A cysteine on one of the target's helices sits in the middle of this site, with aromatic side chains from the starting nanobody gathered around it. The target is a CinA C-terminal domain-containing protein from Aliivibrio fischeri. All structures here are computed, so read every effect on binding as a prediction and not a measurement.

Target sequence: MLGVPEELIEAFGAVSEPVVCAMVEGALKLSRADIVVAVSGVAGPGGGTAHKPVGTVCLAWGERQGGIRTDTFWFPGDRHAIRTAAITQGLLGVWEWVCKPALA

Starting nanobody: QVKLEESGGGLVQAGGSLRLSCAASGSTLHIYRMGWFRQAPGKEREFVADISVFVDLEYYADSVKGRFTIYRDNYKNTVYLQMNSLKPEDTAVYYCNARSYIRGRHYWGQGTQVTVSS

Here is the predicted structure of the unmutated complex.
């Protein structure tokens, strides 16, 4: 749907910074949005691994003709808590992006 | 580390065409976008065009839209800038640029001179 290359998912997994970055680029291509957030994570109760335990969430934020920033978080709690934290962190990042002043 | 090598610059008459190439090498897996900036003498470096490494999403500066086309090869290691209907105001050093999602870092080539005579 977003055009994320399958080879990227095979190389890094669906929960990864390269994949969420590609999701942002795909969303910018398919929409008229100026700011996009993409999220991929392991909410549980299953699906975790040693390298990507339950609670692992990758986020990417991007701006049309701007940059992309990615970050990886680990959120505690059950599926509901992890999903809520991921949404909250995604929205905070959008707020920071929109409200981050030109500091110079 | 990412290394960018530009080629294809030169001298051309107004109305003519040139094609620039930029080959990326090194640790490129974190690059999500490649493109071109240019800098004329006494002016600030300005955006020309870029393209996503992942999808067919291109952006152009208004001053070049319709005249310049950016595209990438199948292996996504090289981007090209086809410059048609060149004008004297397109005269500049053209720099390849690669953008990383790691710390928002930009990588730059050494630049290639494009000169458009009237």
């Amino acid at each position: 749907m977003l055009g994320v290359p399958e080879e990227l998912i095979e190389a890094f997994g669906a929960v990864s910074e390269p994949v969420v970055c590609a999701m942002v680029e795909g969303a910018l291509k398919l929409s008229r949005a100026d700011i996009v957030v993409a999220v991929s994570g392991v909410a549980g109760p299953g699906g975790g691994t040693a390298h990507k335990p339950v609670g692992t969430v990758c986020l990417a934020w991007g701006e049309r003709q701007g940059g992309i920033r990615t970050d990886t978080f680990w959120f505690p709690g059950d599926r509901h808590a992890i999903r809520t934290a991921a949404i909250t962190q995604g929205l905070l990042g959008v707020w920071e992006w929109v409200c981050k002043p030109a500091l110079a | 580390q990412v290394k960018l090598e530009e080629s294809g610059g030169g001298l051309v008459q107004a109305g003519g065409s040139l094609r620039l190439s930029c080959a990326a090498s090194g640790s490129t897996l974190h690059i999500y976008r490649m493109g071109w900036f240019r800098q004329a003498p006494g002016k600030e470096r300005e955006f020309v065009a870029d393209i996503s490494v992942f999808v067919d999403l291109e952006y152009y500066a208004d001053s070049v839209k319709g005249r310049f086309t950016i595209y990438r090869d199948n292996y996504k290691n090289t981007v090209y800038l086809q410059m048609n209907s060149l004008k004297p105001e397109d005269t500049a050093v053209y720099y390849c640029n690669a953008r990383s999602y790691i710390r928002g870092r930009h990588y730059w080539g050494q630049g290639t001179q494009v000169t458009v005579s009237s």

Numbering runs sequentially along each chain, not by an antibody scheme. The binder's Y32 (CDR1), F54 (CDR2) and Y101 (CDR3) surround that cysteine, target C21. Further along the helix, target E25 forms a salt bridge with binder R33 and a hydrogen bond with binder S52. All replacements below are in the binder.

## Variant 1: H106→Q

H106, in CDR3, has no consistent contact with the target. The replacement is predicted to be neutral, and the starting design remains the running best. Glutamine makes no steady contact either. Elsewhere, binder F54, L57 and Y59 lose contacts with target P5, L28 and R64 respectively, at no apparent cost.

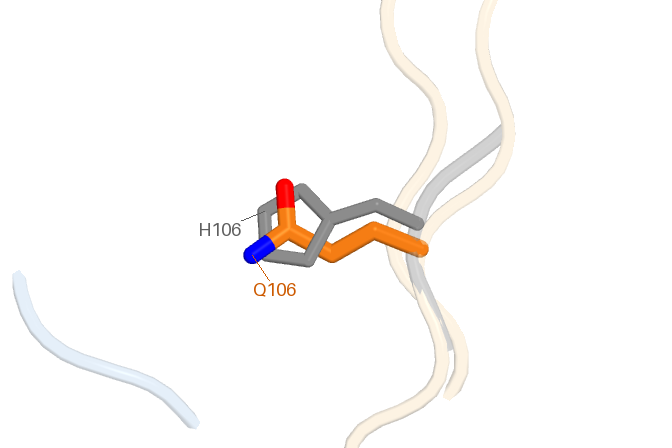
H106→Q has no target residue close enough to draw; close-ups show the old side chain in gray, the new in orange and target residues in blue. In every panel, a dashed line is a polar contact in that particular model; the text follows the consensus of the predictions, so the two can differ.

## Variant 2: R99→P

R99, in CDR3, only grazes target G66 and G67. The variant ranks far worse and cannot be placed reliably on the target. So light a contact hardly explains this; more likely, proline's restricted backbone and missing amide hydrogen distort the loop.

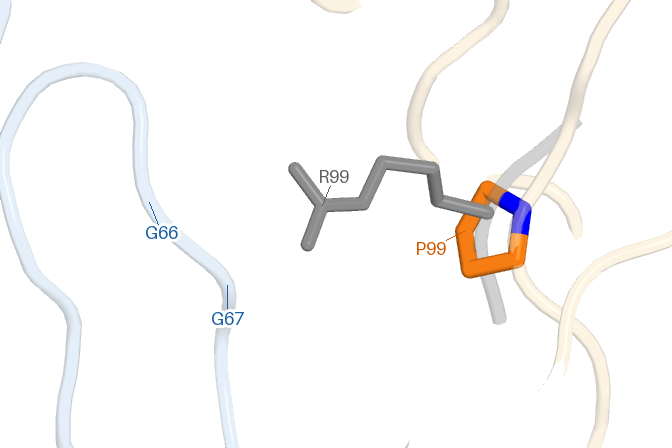
R99→P, overlaid on the earlier pose, beside target G66 and G67.

## Variant 3: Y32→A, F54→N and R99→L

Y32 rests against target C21, G67 and I68 and hydrogen-bonds to the I68 backbone. F54 covers target P5, L8, C21 and A22, while R99 brushes G66 and G67. The modelled interaction gets much weaker, with no dependable pose. Stripping both rings from a largely nonpolar patch is a plausible cause, though no replacement is isolated.

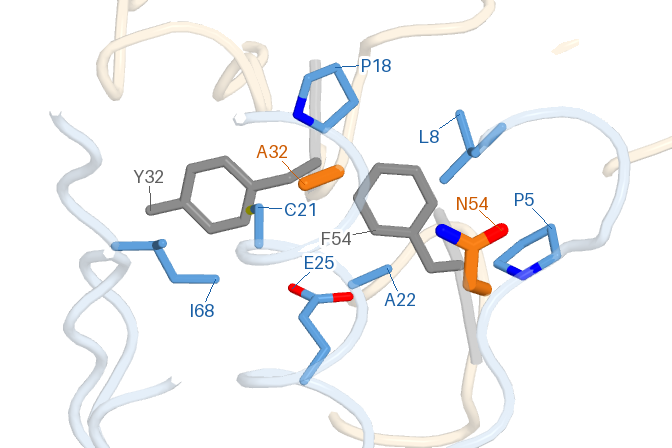
F54→N and Y32→A among target P5, L8, P18, C21, A22, E25 and I68.

## Variant 4: V55→I, Y101→F and H106→Q

V55, in CDR2, lies against target E25 and K29, Y101 contacts P18, C21 and T70, and H106 has no steady partner. This combination ranks better and becomes the running best.

I55 sits against target A22 and E25. F101 keeps the tyrosine's partners and adds E17 and a backbone-to-backbone hydrogen bond with T70. Binder Y32 now reaches E25, F54 reaches P18, and D56 gains a backbone hydrogen bond to K29; the contacts lost in variant 1 disappear again. Since H106→Q was neutral alone, better nonpolar packing at 55, 101 or both is the likelier explanation.

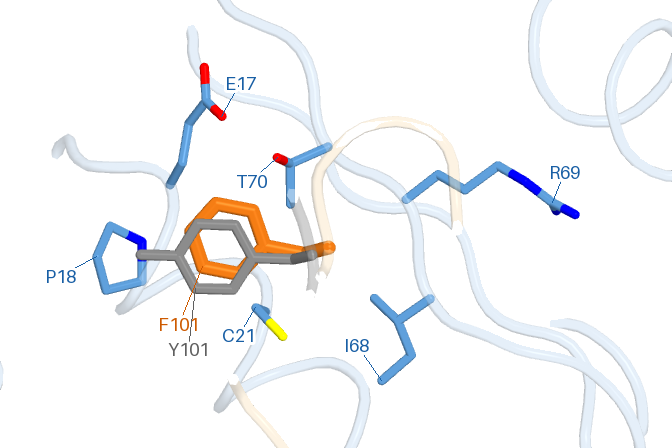
Y101→F with target E17, P18, C21, I68, R69 and T70.

## Variant 5: F54→L and F101→M

F54 lies on target L8, P18, C21 and A22, and F101 spans E17, P18, C21 and T70. The variant is far inferior by the score and has no trustworthy pose. Both new side chains are hydrophobic, which suggests that at least one position also needs the shape of a flat ring.

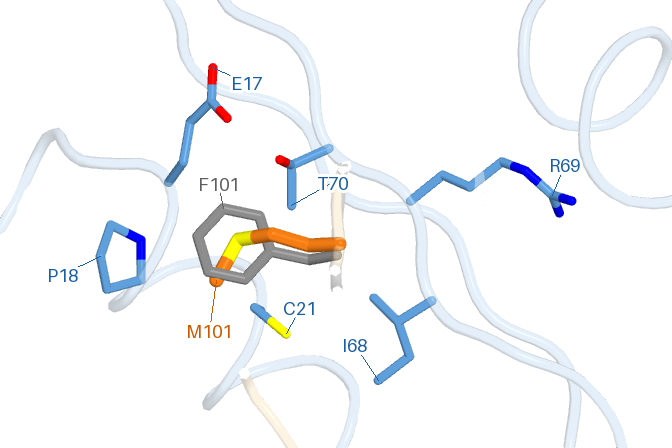
F101→M near target E17, P18, C21 and T70.

## Variant 6: R33→G and R103→Y

R33 forms the salt bridge with target E25, whereas R103, in CDR3, only skims R69 and W97. Binding is predicted to be much weaker, and no convincing arrangement emerges. Glycine removes a positive charge and may loosen the backbone next to binder Y32, but the tyrosine could also be responsible.

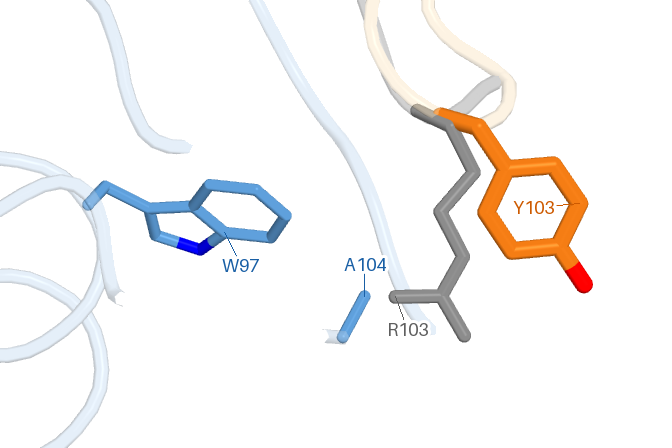
R103→Y, overlaid on the earlier pose, with target W97 and A104.

## Variant 7: F101→K

F101 bridges target E17, P18 and C21 on the helix and T70 on a strand. With lysine there, the design ranks far worse and finds no reliable placement. Pairing with E17 is conceivable, but a flexible, charged chain is probably a poor substitute for a ring covering proline and cysteine.

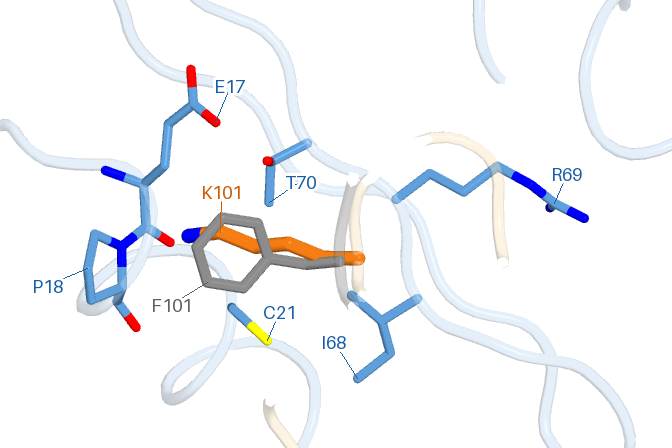
F101→K, overlaid on the earlier pose, near target E17, P18, C21 and T70.

## Variant 8: Y32→F and D56→E

Y32 contacts target C21, E25 and I68 and hydrogen-bonds to the I68 backbone; D56 has its backbone hydrogen bond to K29. Conservative as they look, the replacements are predicted to be strongly deleterious, leaving the pose uncertain. Glutamate retains the backbone groups of aspartate, whereas phenylalanine lacks tyrosine's hydroxyl. That makes position 32 the likelier, though unproven, culprit.

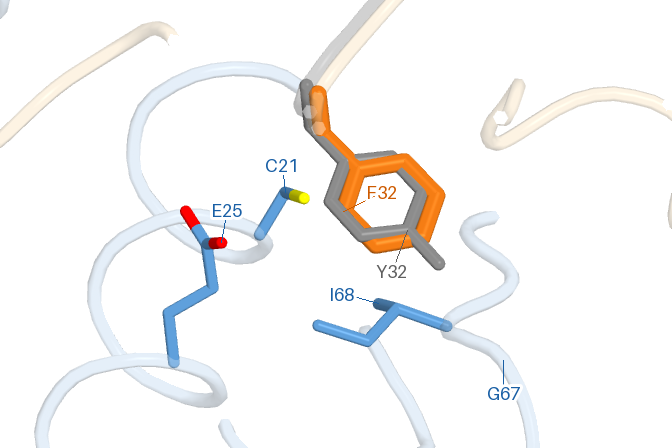
Y32→F, overlaid on the earlier pose, with target C21, E25, G67 and I68.

## Variant 9: L29→I

Binder L29, in CDR1, leans on target F12. The ranking is essentially unchanged, so leucine stays. Isoleucine makes the same contact, suggesting that this spot accepts either branching pattern.

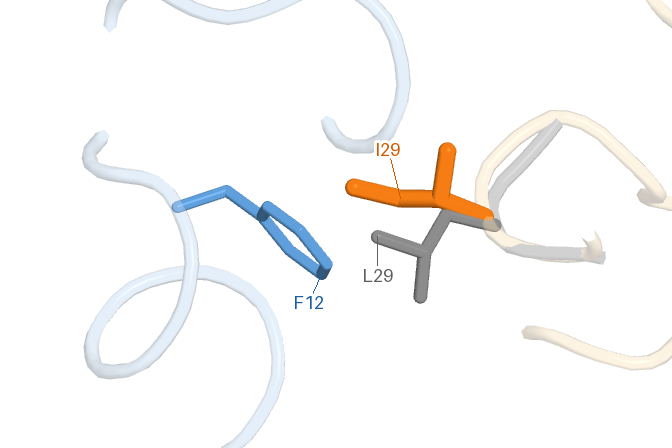
L29→I beside target F12.

## Variant 10: R33→K and L57→Y

R33 pairs with target E25, and L57, in CDR2, lies against K29. The modelled interaction gets stronger, and both replacements enter the running best. K33 only grazes E25, so the salt bridge appears dispensable here. Y57 still contacts K29, and its ring may cover the lysine's hydrocarbon stem better, though the contacts alone do not show which replacement helps.

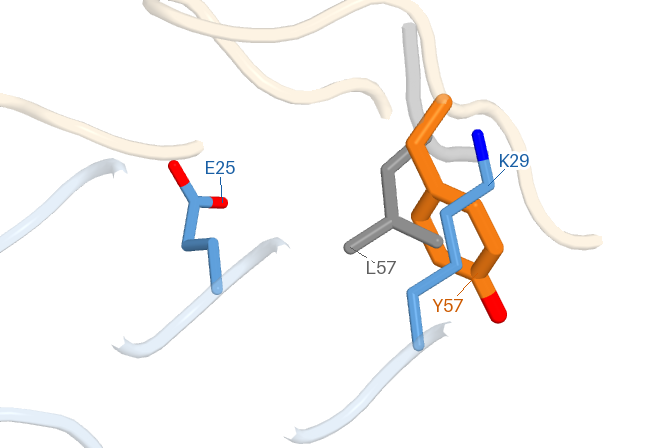
L57→Y with target E25 and K29.

## Variant 11: Y32→W and F54→I

Y32 sits on target C21, E25 and I68, bonded to the I68 backbone, while F54 covers L8, P18, C21 and A22. The result is far inferior by the score, with no credible pose. Tryptophan may be too bulky and lacks the hydroxyl, and isoleucine offers no flat face; either could be enough.

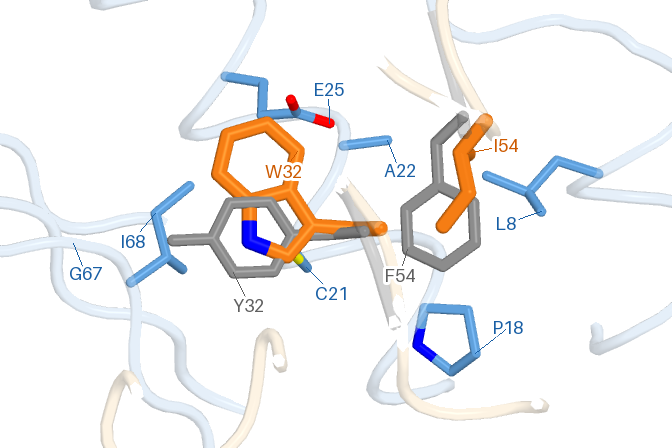
Y32→W and F54→I, overlaid on the earlier pose, among target L8, P18, C21, A22, E25 and I68.

## Variant 12: I55→V, Y57→L and F101→Y

I55 touches target A22 and E25, Y57 touches K29, and F101 touches E17, P18, C21 and T70. Restoring the starting residues at these positions ranks far worse. Yet V55 and Y101 keep the same partners, including the T70 backbone hydrogen bond, and L57 even adds E25. The contacts do not explain the drop, which may reflect how closely the side chains fit.

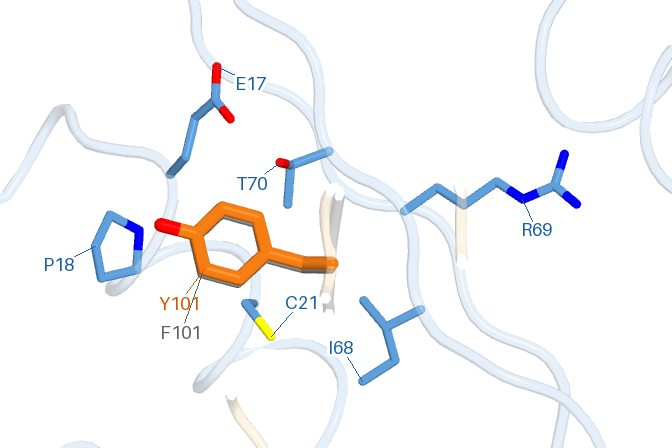
F101→Y near target E17, P18, C21 and T70.

## Variant 13: Y57→W

Y57 rests on target K29. The tryptophan variant is predicted to bind more tightly and takes over as the running best. W57 stretches across target E25, L28 and K29, and as the only replacement it earns the credit. Its broad indole probably suits the nonpolar surface formed by the leucine and the stems of its charged neighbours.

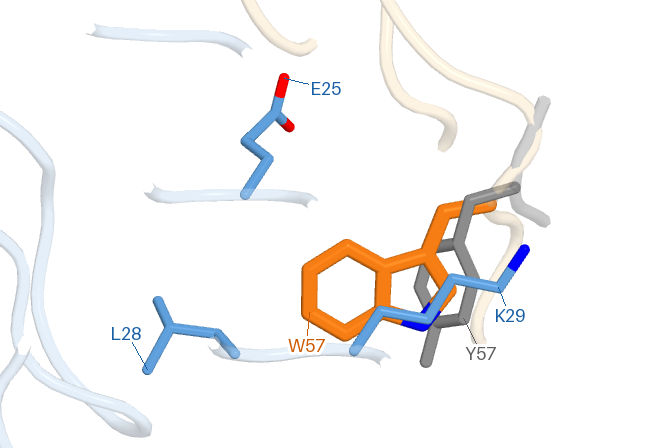
Y57→W against target E25, L28 and K29.

## Variant 14: R99→S, S100→M and R103→Q

These CDR3 residues make only glancing contacts: R99 with target G66 and G67, S100 with I68, and R103 with R69. The variant ranks worse. S99 has no steady partner, while M100 and Q103 remain as peripheral as their predecessors. Such small differences explain little; a change in loop shape or the loss of positive charge may matter.

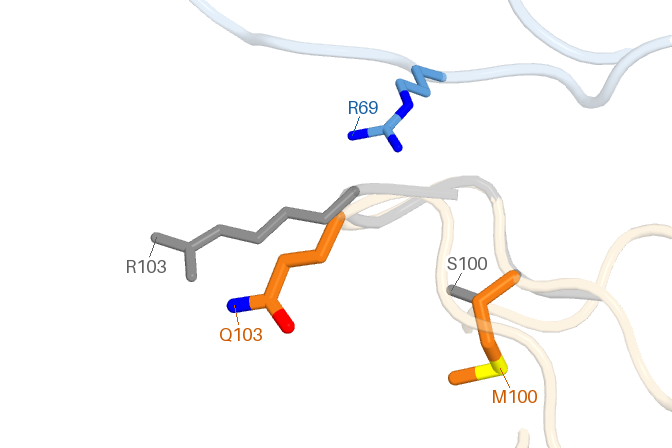
R103→Q and S100→M, with target R69.

## Variant 15: F54→L

F54 covers target L8, P18, C21 and A22. On its own, this replacement is predicted to be strongly deleterious. L54 keeps L8, C21 and A22 but misses P18. Binder D56 also loses its hydrogen bond to K29, and W57 its contact with E25. The ring seems both to fill this patch and to hold the rest of CDR2 in place, consistent with variants 3, 5 and 11.

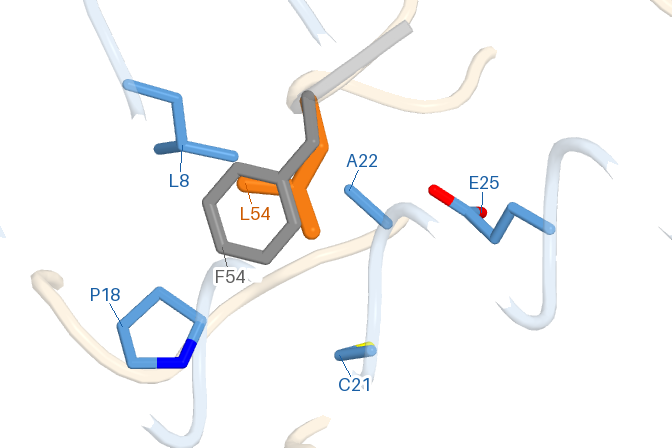
F54→L among target L8, P18, C21, A22 and E25.

## Variant 16: F54→L and W57→D

F54 occupies the same patch, and W57 lies across target E25, L28 and K29. The modelled interaction gets much weaker. L54 again misses P18, and D57 forms a salt bridge with K29 but gives up E25 and L28. Binder Y32 loses E25, and D56 its K29 hydrogen bond. F54→L is costly alone, so the aspartate's share is unclear, but its salt bridge does not rescue the design.

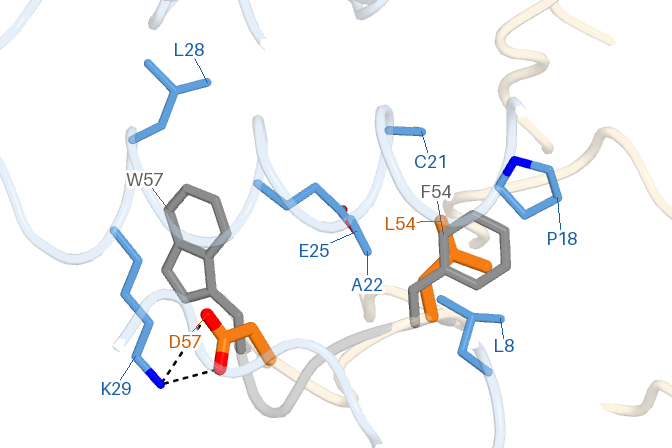
F54→L and W57→D with target L8, P18, C21, A22, E25, L28 and K29.

## Variant 17: W57→R and F101→W

W57 covers target E25, L28 and K29, and F101 covers E17, P18, C21 and T70. This pair ranks far worse and yields no reliable pose. Arginine may be repelled by K29, and tryptophan may crowd the space between helix and strand; the effects cannot be separated.

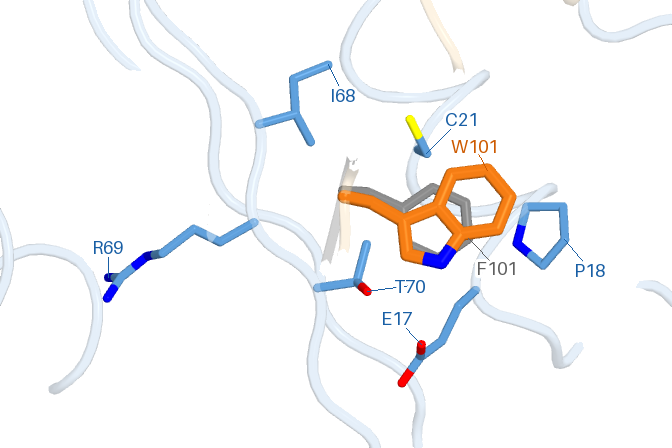
W57→R is not drawn in this view of F101→W near target E17, P18, C21 and T70.

## What the target wants

The overall best is variant 13, which carries R33→K, V55→I, L57→W, Y101→F and H106→Q. It ranks far better than the start, and its interface is predicted with confidence.

Final sequence: QVKLEESGGGLVQAGGSLRLSCAASGSTLHIYKMGWFRQAPGKEREFVADISVFIDWEYYADSVKGRFTIYRDNYKNTVYLQMNSLKPEDTAVYYCNARSFIRGRQYWGQGTQVTVSS

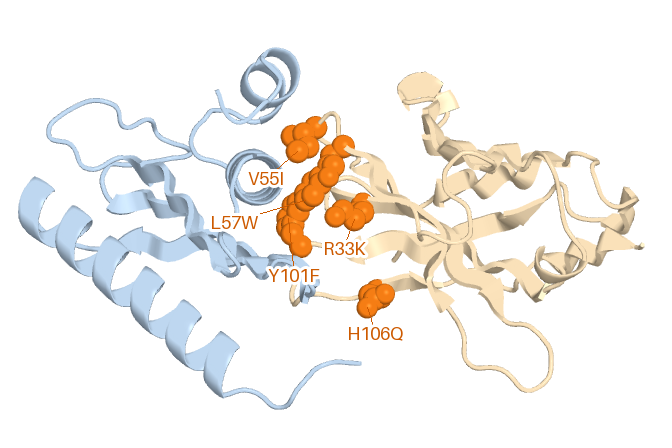
The final complex, with the target in pale blue, the binder in pale orange and side chains that differ from the start as orange spheres.

The predictions favor aromatic rings around target C21: binder F54 over L8, P18 and A22, F101 between P18 and T70, and Y32 reaching the I68 backbone. Single replacements support F54 and F101, while the case for Y32 rests on combinations. Further along the helix, they favor a large aromatic at binder 57, ideally tryptophan, over target E25, L28 and K29, with I55 against A22 and E25.

The preferred design also keeps hydrogen bonds from binder S52 to target E25, from D56 to K29, and between the backbones of F101 and T70. Lysine is acceptable at binder 33, and positions 29 and 106 tolerate the replacements tried. The predictions argue against leucine at 54, lysine at 101 and proline at 99 and, less directly, against altering Y32 or trading the ring at 57 for a charge.